# Shaping a minibinder against a bacterial VOC domain-containing protein

A valine near the start of a helix marks the binding site on this target, a bacterial VOC domain-containing protein. An aspartate lies one turn further along, and a neighbouring strand offers an isoleucine and accessible backbone.

Target sequence: MKNHLSLYVSNLVASADFYTRFLGVEPVKIKADYAKFELLDSGLVLSLVQNPERVNAGFGHVGFVVESADAVQAWQTQAEQRGVQIALIEQQTRCCYALQDKFWVHDPDGVQWEVYAFHEDSEWNDPEFSSQVVKEQAHAVCCSQ

Starting design: LSEAELRELLRYLEARNASPLEVYRRLREMMMEEGGGRIDWDAMQEHYQRLVRALEEAERRRQ

Predicted structure:
């Protein structure tokens, strides 16, 4: 089974460059107004469609669930080596009632990508994710964002 | 890139019957070198569109 995600992008070549560096693969297809990435290991098919008027990064976020904290760190390190800026790192945090390790990146249009490892369920979240905490700070982005 | 550089690149790409992926790769390489590790993405988008359209038109004329 494969999963398909299609995004409208404002600048095709800029987004193709970002996803090449983030995903570590080149597009399998690129046209004047379209690019496609295929990730064999994860089964993701990502399409980028040049359409600045329909860009929408406010739908929430997307991401990859990976098998371990080591896998999160390996991806983060490789993406940084390819020039991707990491937006946020959350290690051993309790978020969405689960203990997790993750990092976040943002694409050129502001789409939020999460790469995380689930460790175990949790009966509580860390205090910074509690609904009682006023967010002065921090934007630990969590499933209830 | 300058107009002269773009015309030379187009001749090279036409001679190879380059795909849009080859256009993207070659253009990115040249612009990364020209910009010292930074790319003007608006300029690259314009160049890419222009090169791909020119190659598509040339292909239609051969058909």
């Amino acid at each position: 089974m494969k999963n398909h995600l299609s995004l409208y992008v404002s600048n095709l070549v800029a987004s193709a460059d970002f996803y090449t560096r983030f995903l570590g693969v080149e597009p399998v297809k690129i046209k004047a107004d379209y690019a496609k990435f295929e990730l064999l290991d994860s089964g993701l098919v990502l399409s980028l469609v040049q359409n600045p008027e329909r860009v929408n990064a406010g739908f929430g976020h997307v991401g990859f669930v990976v098998e371990s904290a080591d896998a999160v760190q390996a991806w983060q390190t490789q993406a940084e080596q390819r020039g991707v800026q990491i937006a946020l790192i959350e290690q051993q945090t309790r978020c969405c009632y689960a203990l997790q390790d993750k990092f976040w990146v943002h694409d050129p249009d502001g789409v939020q990508w999460e790469v995380y490892a689930f460790h175990e369920d949790s009966e509580w979240n860390d205090p910074e994710f509690s609904s009682q905490v006023v967010k002065e700070q921090a934007h630990a982005v969590c499933c209830s964002q | 890139l300058s107009e002269a550089e773009l015309r030379e690149l187009l001749r090279y790409l036409e001679a190879r019957n380059a795909s849009p992926l080859e256009v993207y790769r070659r253009l990115r390489e040249m612009m990364m070198e020209e910009g010292g590790g930074r790319i003007d993405w608006d300029a690259m988008q314009e160049h890419y569109q222009r090169l791909v359209r020119a190659l598509e038109e040339a292909e239609r004329r051969r058909q």

The 63-residue binder meets this site with its second and third helices. All structures and outcomes here are computed predictions, and real binding may differ. Each mutant is made from the running best, initially the starting design, and compared with it.

## 1. Tyr24 to Phe, Tyr48 to Ala

Both binder tyrosines rest against target Val13 and Ile30, and they hydrogen-bond to the backbone of Asp17 and Lys31, respectively. The mutant scores below the running best. Phe24 keeps both hydrophobic partners, but Ala48 only grazes Val13, suggesting that it leaves the strand uncovered.

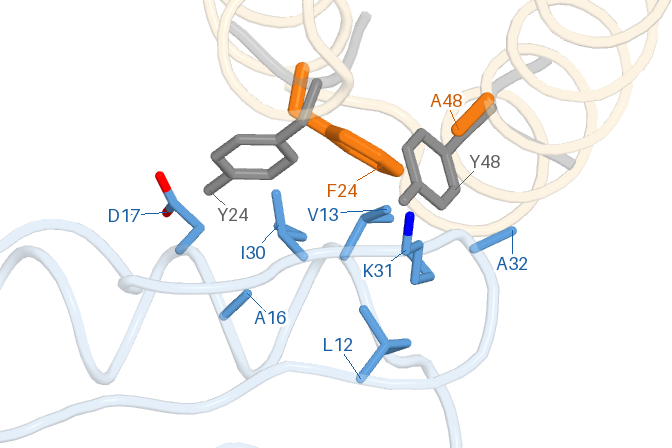
Tyr24 to Phe and Tyr48 to Ala, with old side chains gray, new ones orange, and target residues, including Val13 and Ile30, blue. These views use one predicted model apiece and draw its polar contacts as dashes; some don't hold up in repeat predictions, and the text doesn't count them.

## 2. Tyr48 to Gln, Gln49 to Leu

On the third helix, Tyr48 spans target Val13 and Ile30 through Ala32, while Gln49 hydrogen-bonds to Ala32's backbone. The result is a poorer predicted binder. Gln48 retains only Val13 and Leu49 hardly reaches Ala32, so lost strand and loop contact is the likely cost.

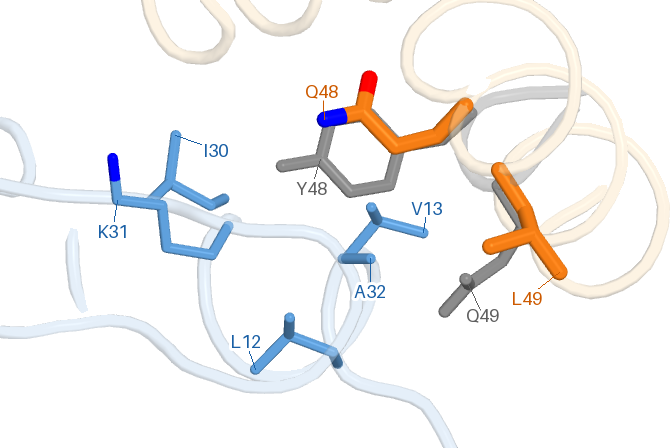
Tyr48 to Gln and Gln49 to Leu beside target Val13 and Ala32.

## 3. Pro20 to Phe, Tyr24 to Ile, Arg28 to Glu

Along the second helix, Pro20 and Tyr24 touch target Ile30, and Arg28 forms a salt bridge with target Asp17. This mutant scores far below the running best and cannot be placed reliably. Glutamate may repel Asp17, although the other changes could also contribute.

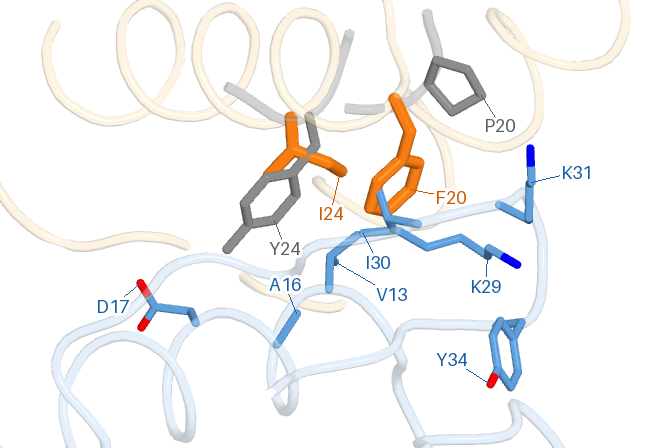
Pro20 to Phe and Tyr24 to Ile, laid onto the earlier pose near target Val13 and Ile30.

## 4. Asp42 to Ser, Tyr48 to Gln

Asp42 only brushes target Asn11, whereas Tyr48 bridges the target's helix and strand. Predicted binding is poorer. Ser42 remains marginal, and Gln48 again loses Ile30, Lys31 and Ala32, which points to the missing ring.

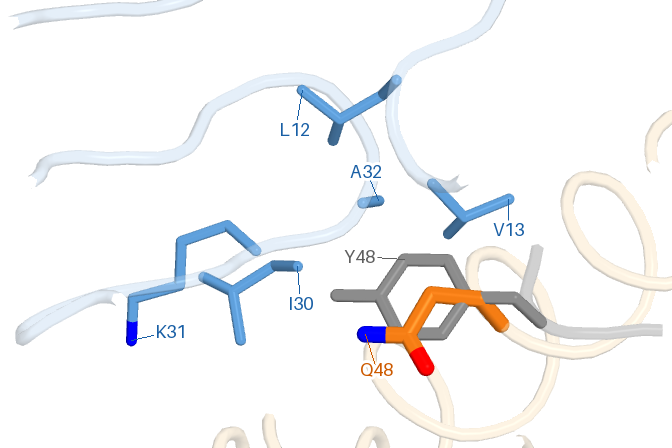
Tyr48 to Gln facing target Val13, Ile30 and Lys31.

## 5. Leu21 to Gln, Asp42 to Glu, Val52 to Glu

Leu21 leans on target Ile30 and Val52 on target Ala32, while Asp42 is peripheral. The combination scores below the running best. Gln21 and Glu52 gain hydrogen bonds to the target backbone, but binder Gln45 loses its bond to target Gln50. The new bonds may not repay the cost of stripping water from polar groups.

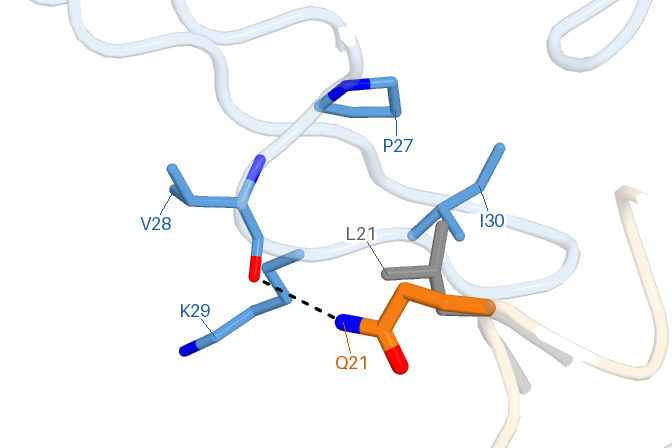
Leu21 to Gln near target Val28 and Ile30.

## 6. Arg25 to Val, Tyr48 to Arg, Gln49 to Met

Arg25 pairs with target Glu26, while Tyr48 and Gln49 bond to the target backbone at Lys31 and Ala32. This is a far poorer predicted binder, with no dependable pose. Removing a salt bridge while putting charge on a hydrophobic patch plausibly explains it.

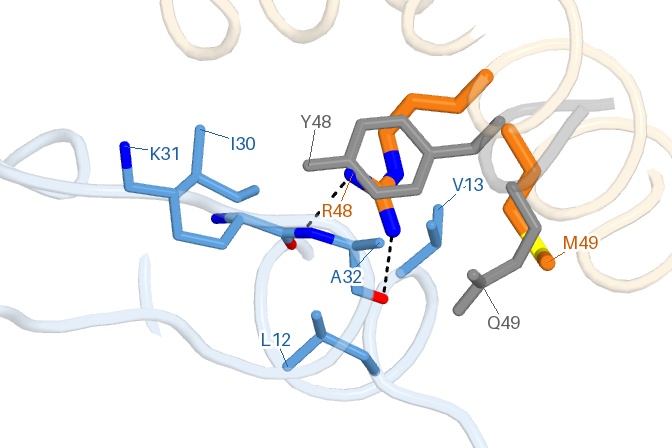
Tyr48 to Arg and Gln49 to Met beside target Lys31 and Ala32.

## 7. Arg7 to Asp, Trp41 to Tyr

Arg7, on the first helix, makes no lasting target contact; Trp41 covers target Val13, Ala14 and Asp17. The mutant scores about level with the running best and is not kept. Tyr41 gives up Val13 but hydrogen-bonds to Asp17, possibly an even trade.

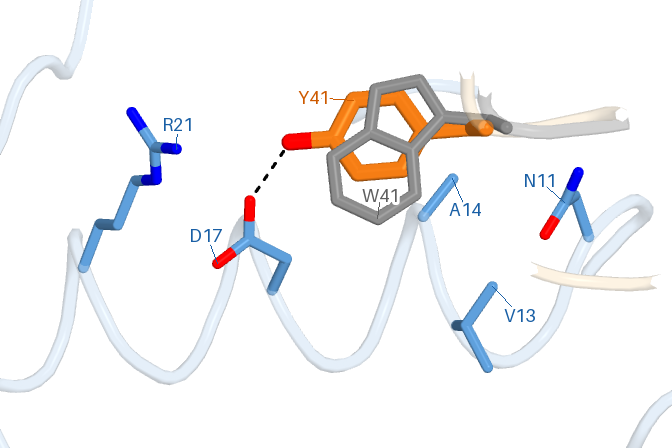
Trp41 to Tyr near target Ala14 and Asp17.

## 8. Tyr24 to Asp, Asp42 to Ser, Gln45 to Met

Tyr24 nestles among target Val13, Ala16 and Ile30, and Asp42 skims target Asn11. Gln45 hydrogen-bonds to target Gln50 and the Leu12 and Val13 backbone. Together the changes score far below the running best, leaving the pose uncertain. Aspartate probably suits the hydrophobic patch badly, and methionine cannot reproduce glutamine's bonds.

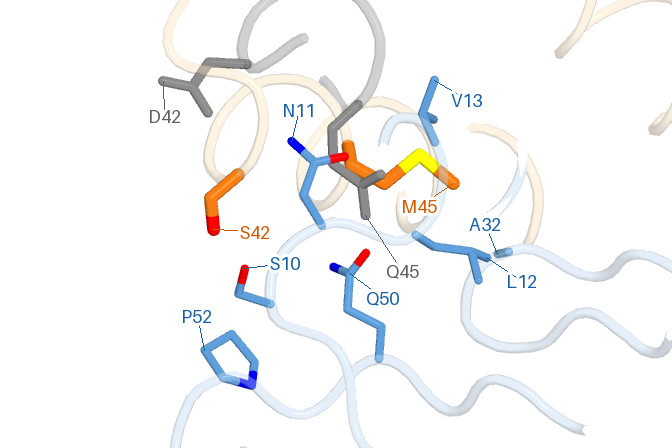
Gln45 to Met and Asp42 to Ser near target Asn11, Leu12 and Gln50.

## 9. Arg25 to Lys, Trp41 to Ile, Met44 to Trp

Arg25 engages target Glu26, and Trp41 and Met44 both press on target Val13. A much poorer predicted binder results, without a trustworthy placement. Since lysine keeps the charge, the lost ring at 41 or crowding at 44 seems the likelier cause.

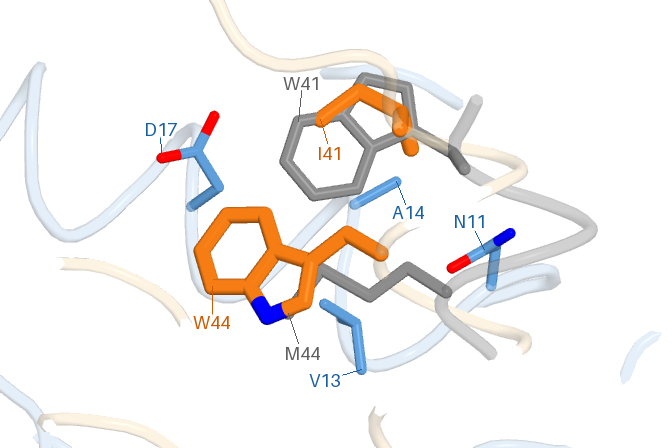
Trp41 to Ile and Met44 to Trp beside target Val13 and Asp17.

## 10. Tyr24 to Leu, Tyr48 to Phe

Each tyrosine combines packing around target Val13 with a hydrogen bond to the target backbone. The mutant scores above the running best and replaces it. Phe48 preserves the packing on Val13, Ile30, Lys31 and Ala32, while Leu24 touches only Val13. The hydroxyls appear dispensable and may have been costly to bury, but the contacts alone do not explain the gain.

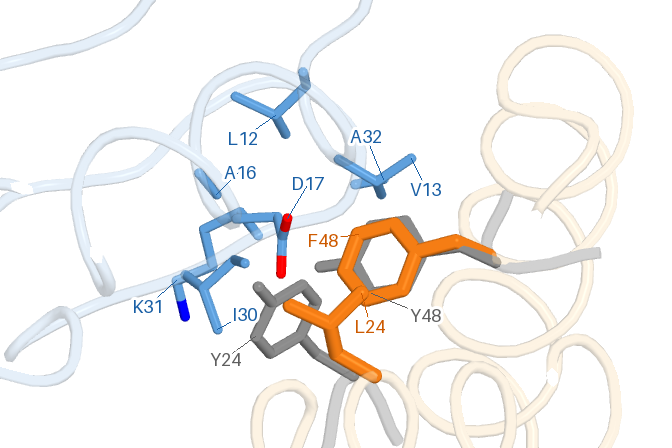
Tyr48 to Phe and Tyr24 to Leu around target Val13 and Ile30.

## 11. Arg25 to Leu, Phe48 to Leu, Glu56 to Leu

Arg25 pairs with target Glu26, Phe48 covers the target's strand, and Glu56 has no regular target partner. This design scores far below the new running best, and its pose is unresolved. The lost salt bridge and smaller side chain at 48 are both plausible causes.

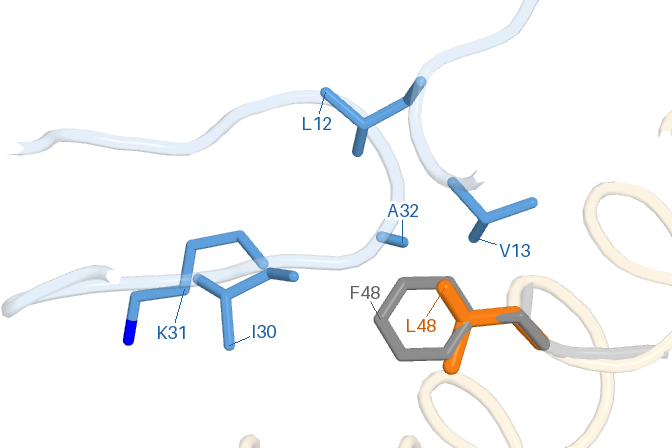
Phe48 to Leu, superimposed on the earlier pose beside target Val13 and Ile30.

## 12. Pro20 to Tyr, Met44 to Tyr, Gln45 to Trp

Pro20 meets target Ile30, Met44 meets target Val13, and Gln45 bonds to the start of the target's helix. The mutant is a far poorer predicted binder, with no credible docking. The bulky rings may not fit, and glutamine's hydrogen-bonding amide is gone.

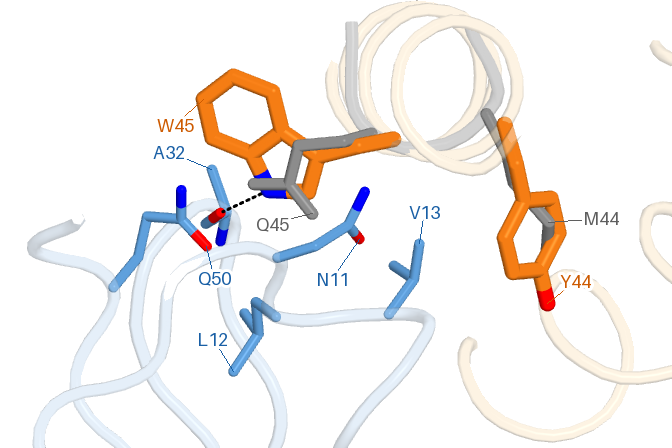
Gln45 to Trp and Met44 to Tyr near target Val13 and Gln50.

## 13. Trp41 to Ile, Gln49 to Tyr, Arg53 to Phe

Trp41 lies along the target's helix, Gln49 touches target Ala32, and Arg53 makes no persistent target contact. These changes score far below the running best and give no reliable complex. Isoleucine at 41, shared with mutant 9, is a suspect, though neither mutant isolates it.

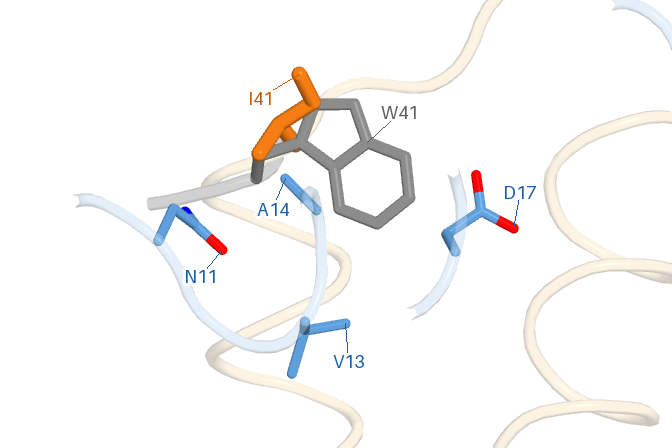
Trp41 to Ile facing target Val13, Ala14 and Asp17.

## 14. Leu24 to Phe, Trp41 to Tyr, Gln49 to Ala

Leu24 touches only target Val13, Trp41 covers target Val13, Ala14 and Asp17, and Gln49 bonds to the target backbone at Ala32. This is a better predicted binder, and all three changes carry forward. Phe24 adds target Ala16, Asp17 and Ile30; Tyr41 keeps tryptophan's partners and hydrogen-bonds to Asp17; Ala49 scarcely meets Ala32. Since the earlier Tyr41 mutant scores level, fuller packing at 24 is a plausible but unproven explanation.

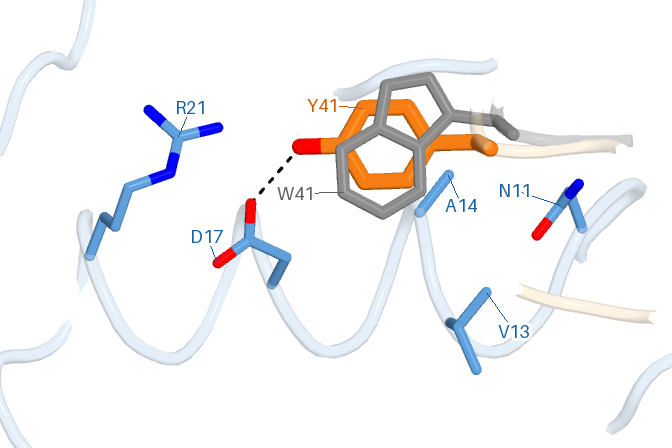
Trp41 to Tyr beside target Val13, Ala14 and Asp17.

## 15. Phe24 to Leu, Tyr41 to Val, Phe48 to Gly

These three binder rings surround target Val13. Without them, the mutant scores far below the running best and has no settled pose. Leu24 is tolerated in mutant 10, so lost packing at 41 and 48 probably matters more.

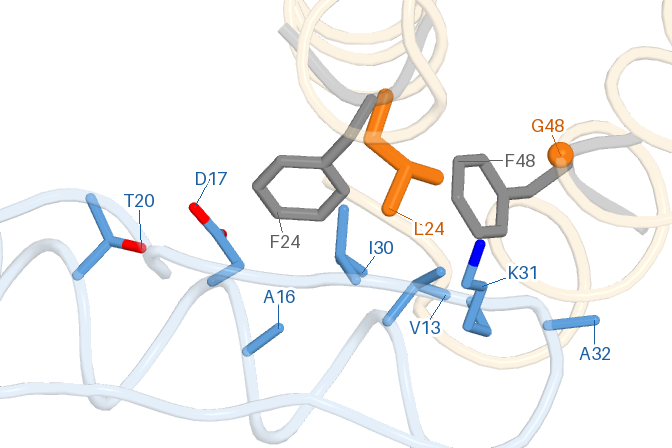
Phe24 to Leu and Phe48 to Gly, laid onto the earlier pose around target Val13 and Ile30.

## 16. Leu21 to Phe, Arg25 to Ile, Tyr41 to Val

Leu21 rests on target Glu26, Pro27 and Ile30, while Arg25 pairs with Glu26 and Tyr41 bonds to target Asp17. Predicted binding is far poorer, and the contacts cannot be assigned. Losing polar interactions with both target acids may be responsible, as may crowding at 21.

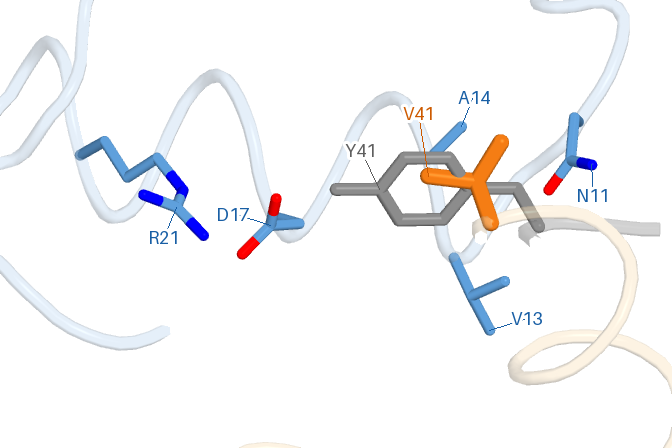
Tyr41 to Val near target Ala14 and Asp17.

## What the target favors

The overall best is mutant 14, a far better predicted binder than the start. Its net changes are Tyr24 to Phe, Trp41 to Tyr, Tyr48 to Phe and Gln49 to Ala.

Final design: LSEAELRELLRYLEARNASPLEVFRRLREMMMEEGGGRIDYDAMQEHFARLVRALEEAERRRQ

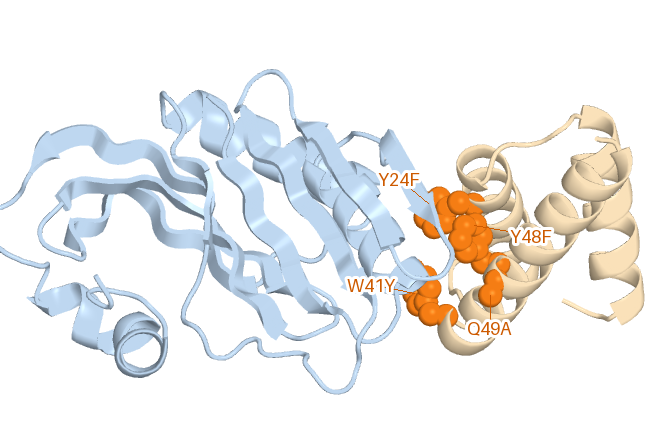
The final complex, with the target pale blue, the binder pale orange, and side chains that differ from the start as orange spheres.

The predictions favor a hydrophobic cover over target Val13 and Ile30. Binder position 48 does best with an aromatic ring spanning helix and strand, and needs no hydroxyl. Position 24 accepts leucine, though phenylalanine packs more widely. Position 41 suits tyrosine or tryptophan, with tyrosine adding a bond to target Asp17.

Around this core, the favored designs keep binder Arg25 and Arg28 opposite target Glu26 and Asp17, and binder Gln45 bonded to target Gln50 and the Leu12 backbone. The binder's Pro20, Leu21 and Met44 complete the packing, while position 49 can be small.

The predictions disfavor non-aromatic residues at 41 or 48, acids at 24 or 28, hydrophobic replacements at 25 or 45, and large rings at 20, 21 or 44. Each of these cautions is inferred from mutants carrying several changes at once.